# Side-chain replacements in a minibinder against an Actinomadura transcriptional regulator

The target is a winged helix-turn-helix transcriptional regulator from Actinomadura sp. NAK00032, or possibly one domain of it: MTRGSPGSGSVTSTRNRPSITRTRTLTTPPLPRPCREPLYRQVAAEIERRIDEGVYQPGRCLPSSAALSDEFGVSRRTAVEALGVLREKGVVRGVVGRGTFVVDPAERPRTG

The starting binder has 83 residues: SGWRRRFIERLERYVRQAERALRRGDDRAFIRTYEDGMWTWWLYREADDDDDDDPPTPRDYRRIERLIRRLLRLLAEFERRRQ

Predicted starting complex, target first:
């Protein structure tokens, strides 16, 4: 079964008026022409999501940059750059020759 | 692409942070920042396969070499101060 596509949002329905407290933020000005988020930031965000969901556990090694490159279908450079972003955020920590490790949330700097 | 530029800029930030930590006498911060710089360099070397469309320029090599040399000098000074 190669059916992996999610069936999102296939229903179109006529809806009543929105709730009364709805303000017309309808006139939101057009966004500035957005830069596409660089691929390395997208990869970093996905890895962070997996860490938050427990796919990668604190104190454990992440897959190597080569393995991440292969899994995400991105260049090794993109995978390495994503790891760099995660390091700057304090989400991971690196050890030369050992790899990249998930930082325990209790040890992370405050982000708020 | 800007990949190499961003790597070099990240390495520069670590070098500056290590210099500041050394000037303050903050040994723990120095060690951590030095290790972050070396780890960043190690990852760059692992990712620099030369198989893609953006090989390093001679300027890039000189800049990286200067940054790594500076990290090594900072380590040497750190060790000398502890004598």
């Amino acid at each position: 079964m190669t059916r992996g596509s999610p069936g999102s949002g296939s229903v179109t329905s006529t809806r009543n008026r929105p709730s009364i407290t709805r303000t017309r933020t309808l006139t939101t000005p057009p966004l500035p022409r957005p830069c596409r988020e660089p691929l390395y930031r997208q990869v970093a965000a996905e890895i962070e999501r997996r860490i938050d969901e427990g796919v990668y556990q604190p104190g454990r090694c992440l897959p190597s940059s080569a393995a991440l490159s292969d899994e995400f279908g991105v260049s090794r450079r993109t995978a390495v750059e994503a790891l760099g972003v995660l390091r700057e955020k304090g989400v991971v920590r690196g050890v030369v020759g050992r790899g990249t490790f998930v930082v325990d949330p209790a040890e992370r700097p405050r982000t708020g | 692409s800007g990949w190499r530029r961003r790597f070099i800029e990240r390495l520069e930030r670590y070098v500056r942070q290590a210099e500041r930590a050394l000037r303050r006498g903050d040994d723990r911060a120095f060690i951590r920042t030095y290790e972050d710089g070396m780890w960043t360099w190690w990852l760059y070397r692992e990712a620099d396969d030369d198989d893609d469309d953006d090989p390093p320029t001679p300027r890039d090599y000189r800049r990286i070499e200067r940054l790594i040399r500076r990290l090594l000098r900072l380590l040497a000074e750190f060790e000398r101060r502890r004598q």

The site centers on a helical stretch of the target, where the charged R76, R77, E81, R87 and E88 surround the nonpolar V80, L83, G84 and V85. Beside it lie strand residues R93, G94, V95, G99 and T100, and V96 in a loop. The binder approaches with two helices and the acidic loop that follows them. All structures and binding effects are computer predictions, not measurements. Each mutant is compared with the parent sequence, the best design up to that point.

(1) R32F/A47F alters two positions in binder helix 2: R32 grazes target R87, and A47 rests against target R76, R77 and V80. The pair is predicted to be damaging and is discarded. No reliable complex is obtained. A phenyl ring may be too large for the space around alanine, but the two effects cannot be separated.

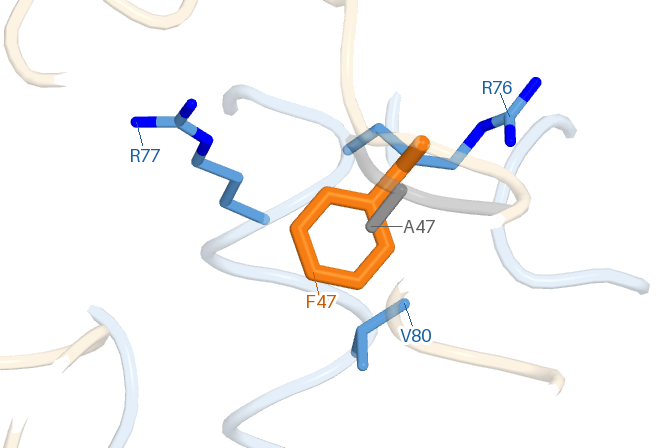
A47F superimposed on the parent pose near target R76, R77 and V80, with the old side chain gray, the new one orange and target residues blue. Only one of the repeated predictions is pictured each time, with dashes for its possible hydrogen bonds; the discussion ignores those that don't recur across predictions.

(2) W39H/W42S replaces two tryptophans in helix 2. W39 lies against target L83, R87, G94 and T100, and W42 covers target V96, G97 and G99. This mutant is expected to be a far weaker binder, and the parent stays. Its placement is uncertain, plausibly because two smaller, polar side chains leave much of the nonpolar contact unreplaced.

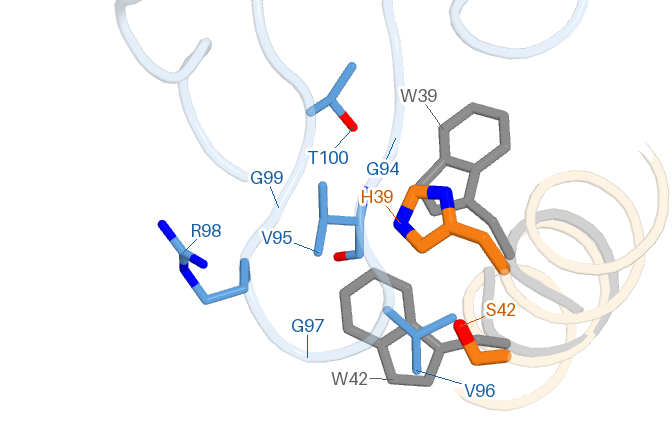
W39H/W42S superimposed on the parent pose, with target G94 through T100.

(3) W3F changes a helix 1 residue that leans on target R77 and E81. The replacement is predicted to be advantageous and is carried forward. F3 keeps both contacts, and binder D54 gains a salt bridge to R77. The smaller ring may fit better against the aliphatic stems of these charged residues, letting the acidic loop settle nearby.

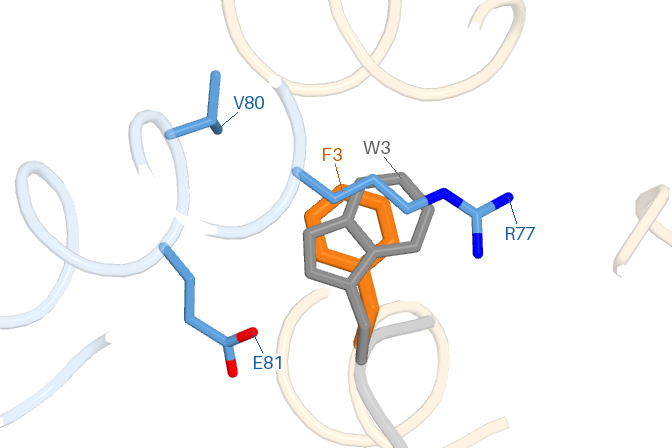
W3F beside target R77, V80 and E81.

(4) D36N neutralizes a helix 2 aspartate that touches target R87 and forms a salt bridge with it. The result is a poorer predicted binder, which is set aside. N36 still contacts R87, but its amide cannot supply the charge pairing, the likely cause of the decline.

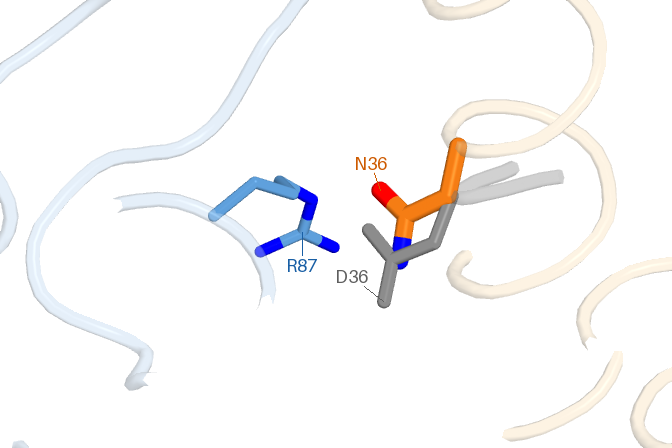
D36N beside target R87.

(5) R13I replaces the helix 1 arginine that pairs with target E88. Weaker binding is expected, so R13 is retained. I13 finds no lasting partner, and binder R10 loses its packing against target G84 and E88. The salt bridge probably helps hold this part of the helix against the target.

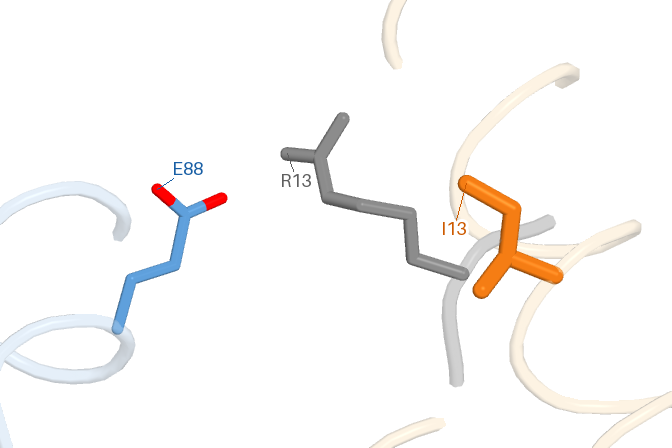
R13I near target E88.

(6) R10W/W39V changes both helices. R10 contacts target G84 and forms a salt bridge with E88, while W39 spans target L83, R87, G94, V95 and T100. The mutant is a far better predicted binder and becomes the parent sequence. W10 lies across target E81, G84 and V85 and hydrogen-bonds to E88, while V39 keeps only G94 and V95. Elsewhere, binder E35 gains a hydrogen bond to the target V96 backbone and binder Y14 one to target R87. Binder D36 loses its salt bridge, and binder W42 leaves V96. Glycine, having no side chain, probably offers the indole a flat seat, and valine may let helix 2 reposition along the strand. Neither replacement can be credited alone.

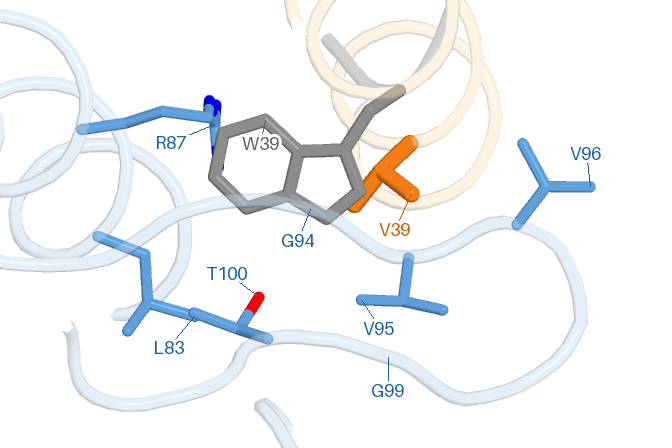
W39V with target L83, R87, G94, V95, V96, G99 and T100.

(7) D53E lengthens a binder loop residue that has no persistent target contact. It is predicted to be tolerated, without gain, and is not adopted. E53 keeps the charge and likewise stays clear of the target.

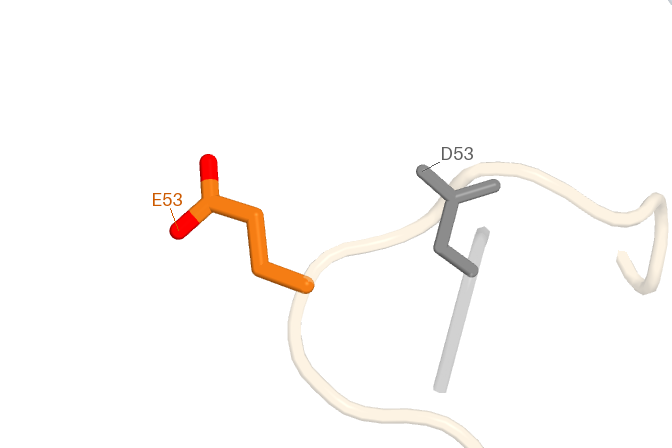
D53E with the parent superimposed on the new pose and no target residue close enough to show.

(8) R32V/D36N removes two charges from helix 2. R32 now sits near the similarly charged target R93, while D36 touches target R87 and hydrogen-bonds to the G94 backbone. The combination is expected to be a stronger binder and is kept. V32 brushes R93, and N36 preserves the aspartate's contacts while also reaching R93. Binder W10 adds packing against target E88, although binder Y14 loses its hydrogen bond. Relief of repulsion at position 32 is a plausible contributor. Unlike in mutant 4, D36 has no salt bridge left to lose, which may explain why asparagine is now acceptable.

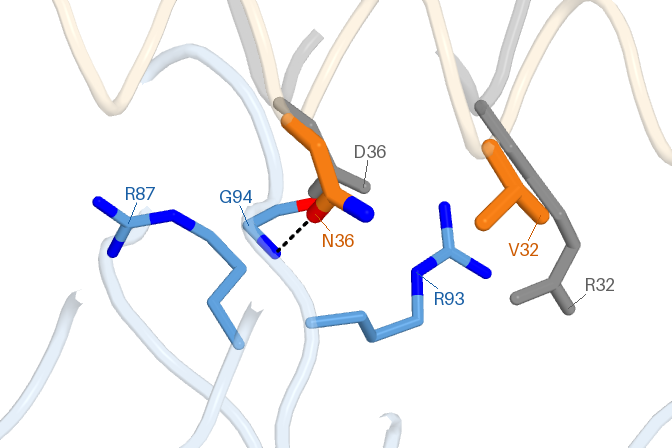
R32V/D36N with target R87, R93 and G94.

(9) D53E is tested on the updated parent sequence, where D53 still has no regular partner on the target. Predicted binding is essentially unchanged, and aspartate stays. The glutamate again forms no stable contact, consistent with a position outside the interface.

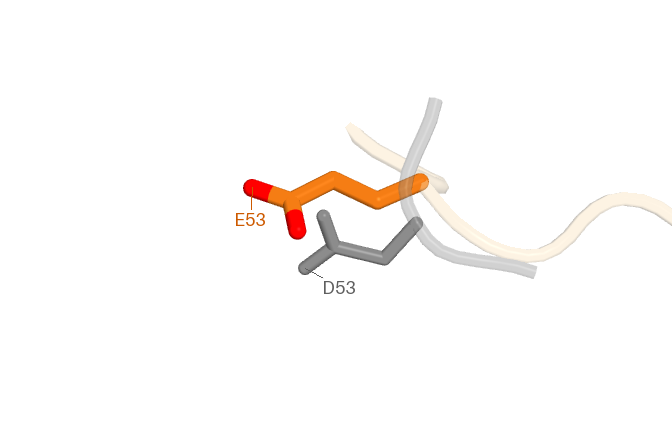
D53E in the updated parent, overlaid on the new pose, with no target residue in range.

(10) F3L/D50N replaces F3, which lies against target R77, V80 and E81, and the loop residue D50, which makes no sustained contact. These replacements are predicted to be severely damaging and are dropped. The mutant has no well-defined position on the target. Loss of the flat aromatic face is the more obvious suspect, although reduced negative charge in the loop could also matter.

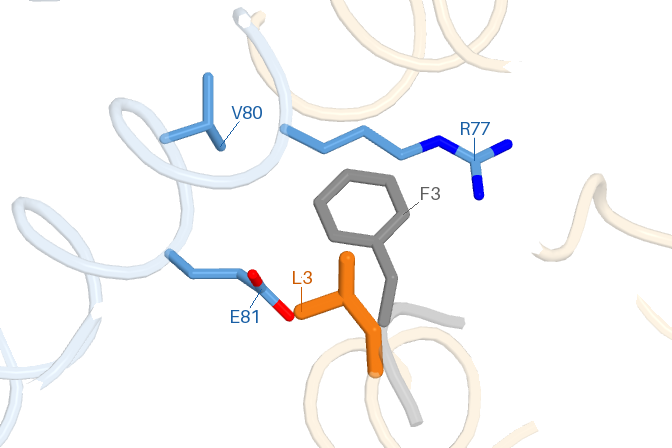
F3L superimposed on the parent pose beside target R77, V80 and E81.

(11) E35H/A47L alters helix 2. E35 forms a salt bridge with target R93, contacts V95 and V96, and hydrogen-bonds to the V96 backbone; A47 faces target R76, R77 and V80. A poorer predicted binder results, leaving the parent in place. H35 retains everything except the salt bridge. L47 touches the same residues as alanine, but binder D48 loses its pairing with R77. Lost charge pairs and extra bulk may both contribute.

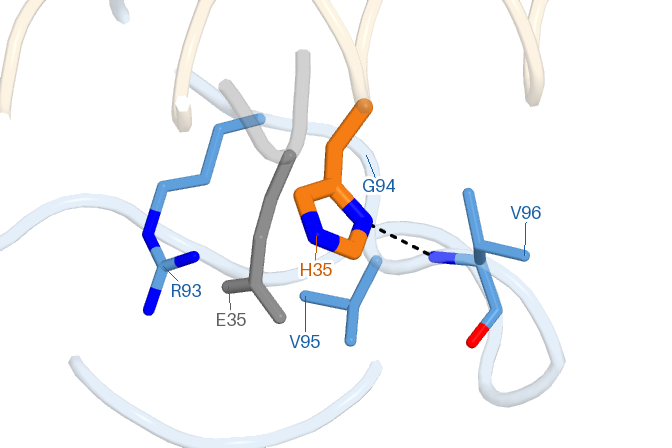
E35H with target R93, G94, V95 and V96.

(12) F7I replaces a helix 1 phenylalanine with no consistent target contact. The change is predicted to be advantageous and enters the parent sequence. I7 lightly touches target V80, and binder D54 regains a salt bridge to target R77. Binder R6 loses a hydrogen bond to target Y40, and binder V39 loses contact with target V96. These mixed shifts do not clearly explain the gain.

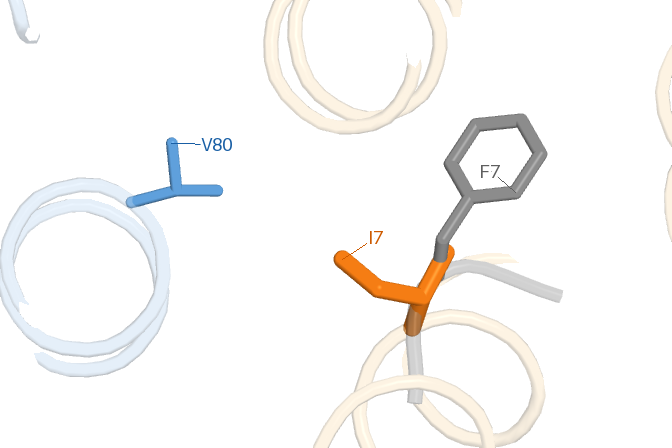
F7I near target V80.

(13) V39T/Y44R changes V39, which sits on target G94 and V95, and Y44, which only skims target V80. Much weaker binding is expected, and neither replacement is kept. No dependable pose emerges. Threonine puts a hydroxyl into a nonpolar contact, and arginine adds positive charge facing an arginine-rich site; either could be responsible.

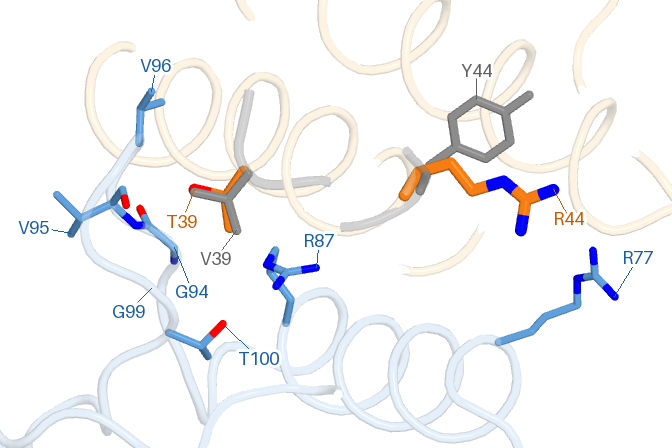
V39T/Y44R with target R77, R87, G94, V95, V96, G99 and T100.

(14) I7R/V39L replaces I7, at the edge of target V80, and V39, against target G94 and V95. This is a much poorer predicted binder, so the parent stands. The complex cannot be modelled with confidence. R7 would bring a charge toward nonpolar V80, and leucine may not fit the arrangement adopted with valine, but neither effect is isolated.

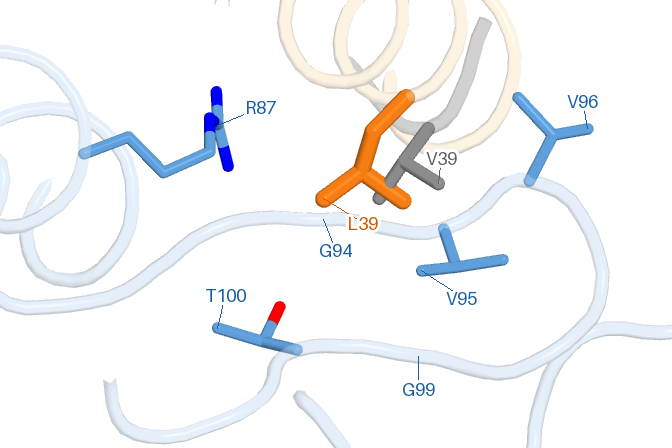
V39L with target R87, G94, V95, V96, G99 and T100.

(15) Y14Q/D52Q replaces Y14, in marginal contact with target R87 and E88, and D52, which now lacks a stable target partner. The pair is predicted to be strongly damaging and is rejected. No convincing pose is found. The parent's sparse contacts here do not account for so large an effect; the binder's own fold or the loop's charge may be involved.

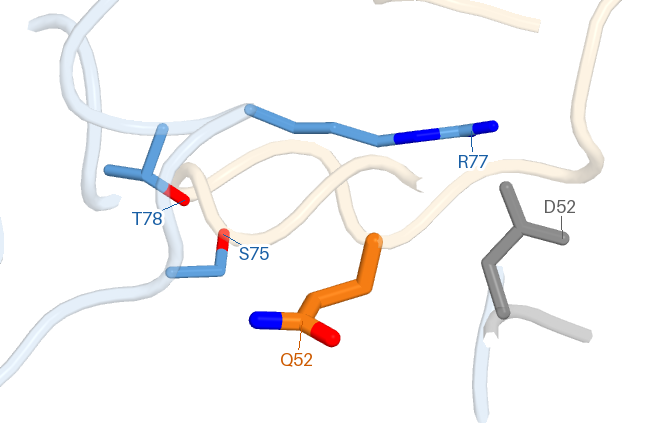
D52Q superimposed on the parent pose near target S75, R77 and T78.

(16) A47M enlarges the alanine facing target R76, R77 and V80. The mutant is expected to be a weaker binder, and alanine is retained. M47 reaches the same residues, while binder W10 loses packing against target E88. Extra bulk may nudge the binder out of position, an interpretation that also fits the phenylalanine and leucine mutants.

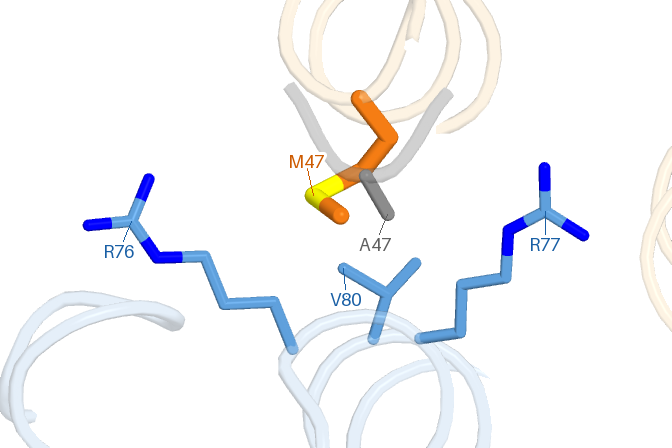
A47M with target R76, R77 and V80.

The best design is mutant 12, which carries W3F/F7I/R10W/R32V/D36N/W39V. It is a far better predicted binder than the starting sequence, and its interface is modelled with confidence: SGFRRRIIEWLERYVRQAERALRRGDDRAFIVTYENGMVTWWLYREADDDDDDDPPTPRDYRRIERLIRRLLRLLAEFERRRQ

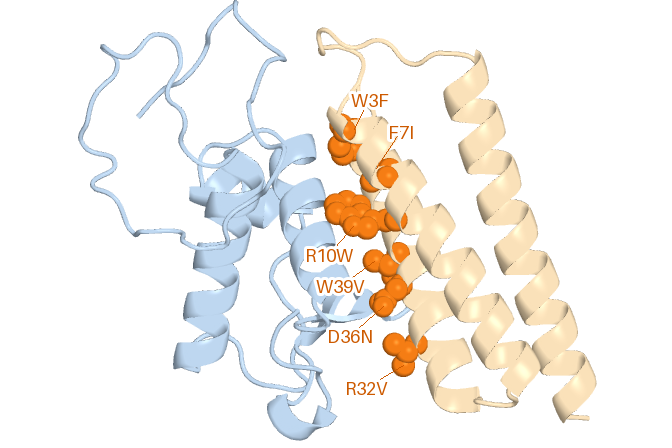
The final complex, with the target pale blue, the binder pale orange and side chains that differ from the start as orange spheres.

Along the target helix, the predictions favor aromatic faces flanked by complementary charges. Binder F3 covers target R77, V80 and E81, and binder W10 lies over target G84 and V85 while hydrogen-bonding to E88. Binder R6, R13 and D54 pair with target E81, E88 and R77, respectively. Around target V80, the preferred binder residues are nonpolar: I7, L43 and a small A47.

Along the target strand, the favored arrangement has a compact valine at binder position 39 and a glutamate at 35 that reaches both target R93 and the V96 backbone. Binder N36 hydrogen-bonds to the target G94 backbone, and the neutral binder V32 sits beside R93. Support for positions 10, 32, 35, 36 and 39 in this arrangement comes only from paired replacements.

The predictions argue against enlarging binder A47, removing the charge of R13, or neutralizing an acidic residue while it is paired with a target arginine. More tentatively, they disfavor leucine at binder position 3, polar residues at 39 and added arginines near target V80.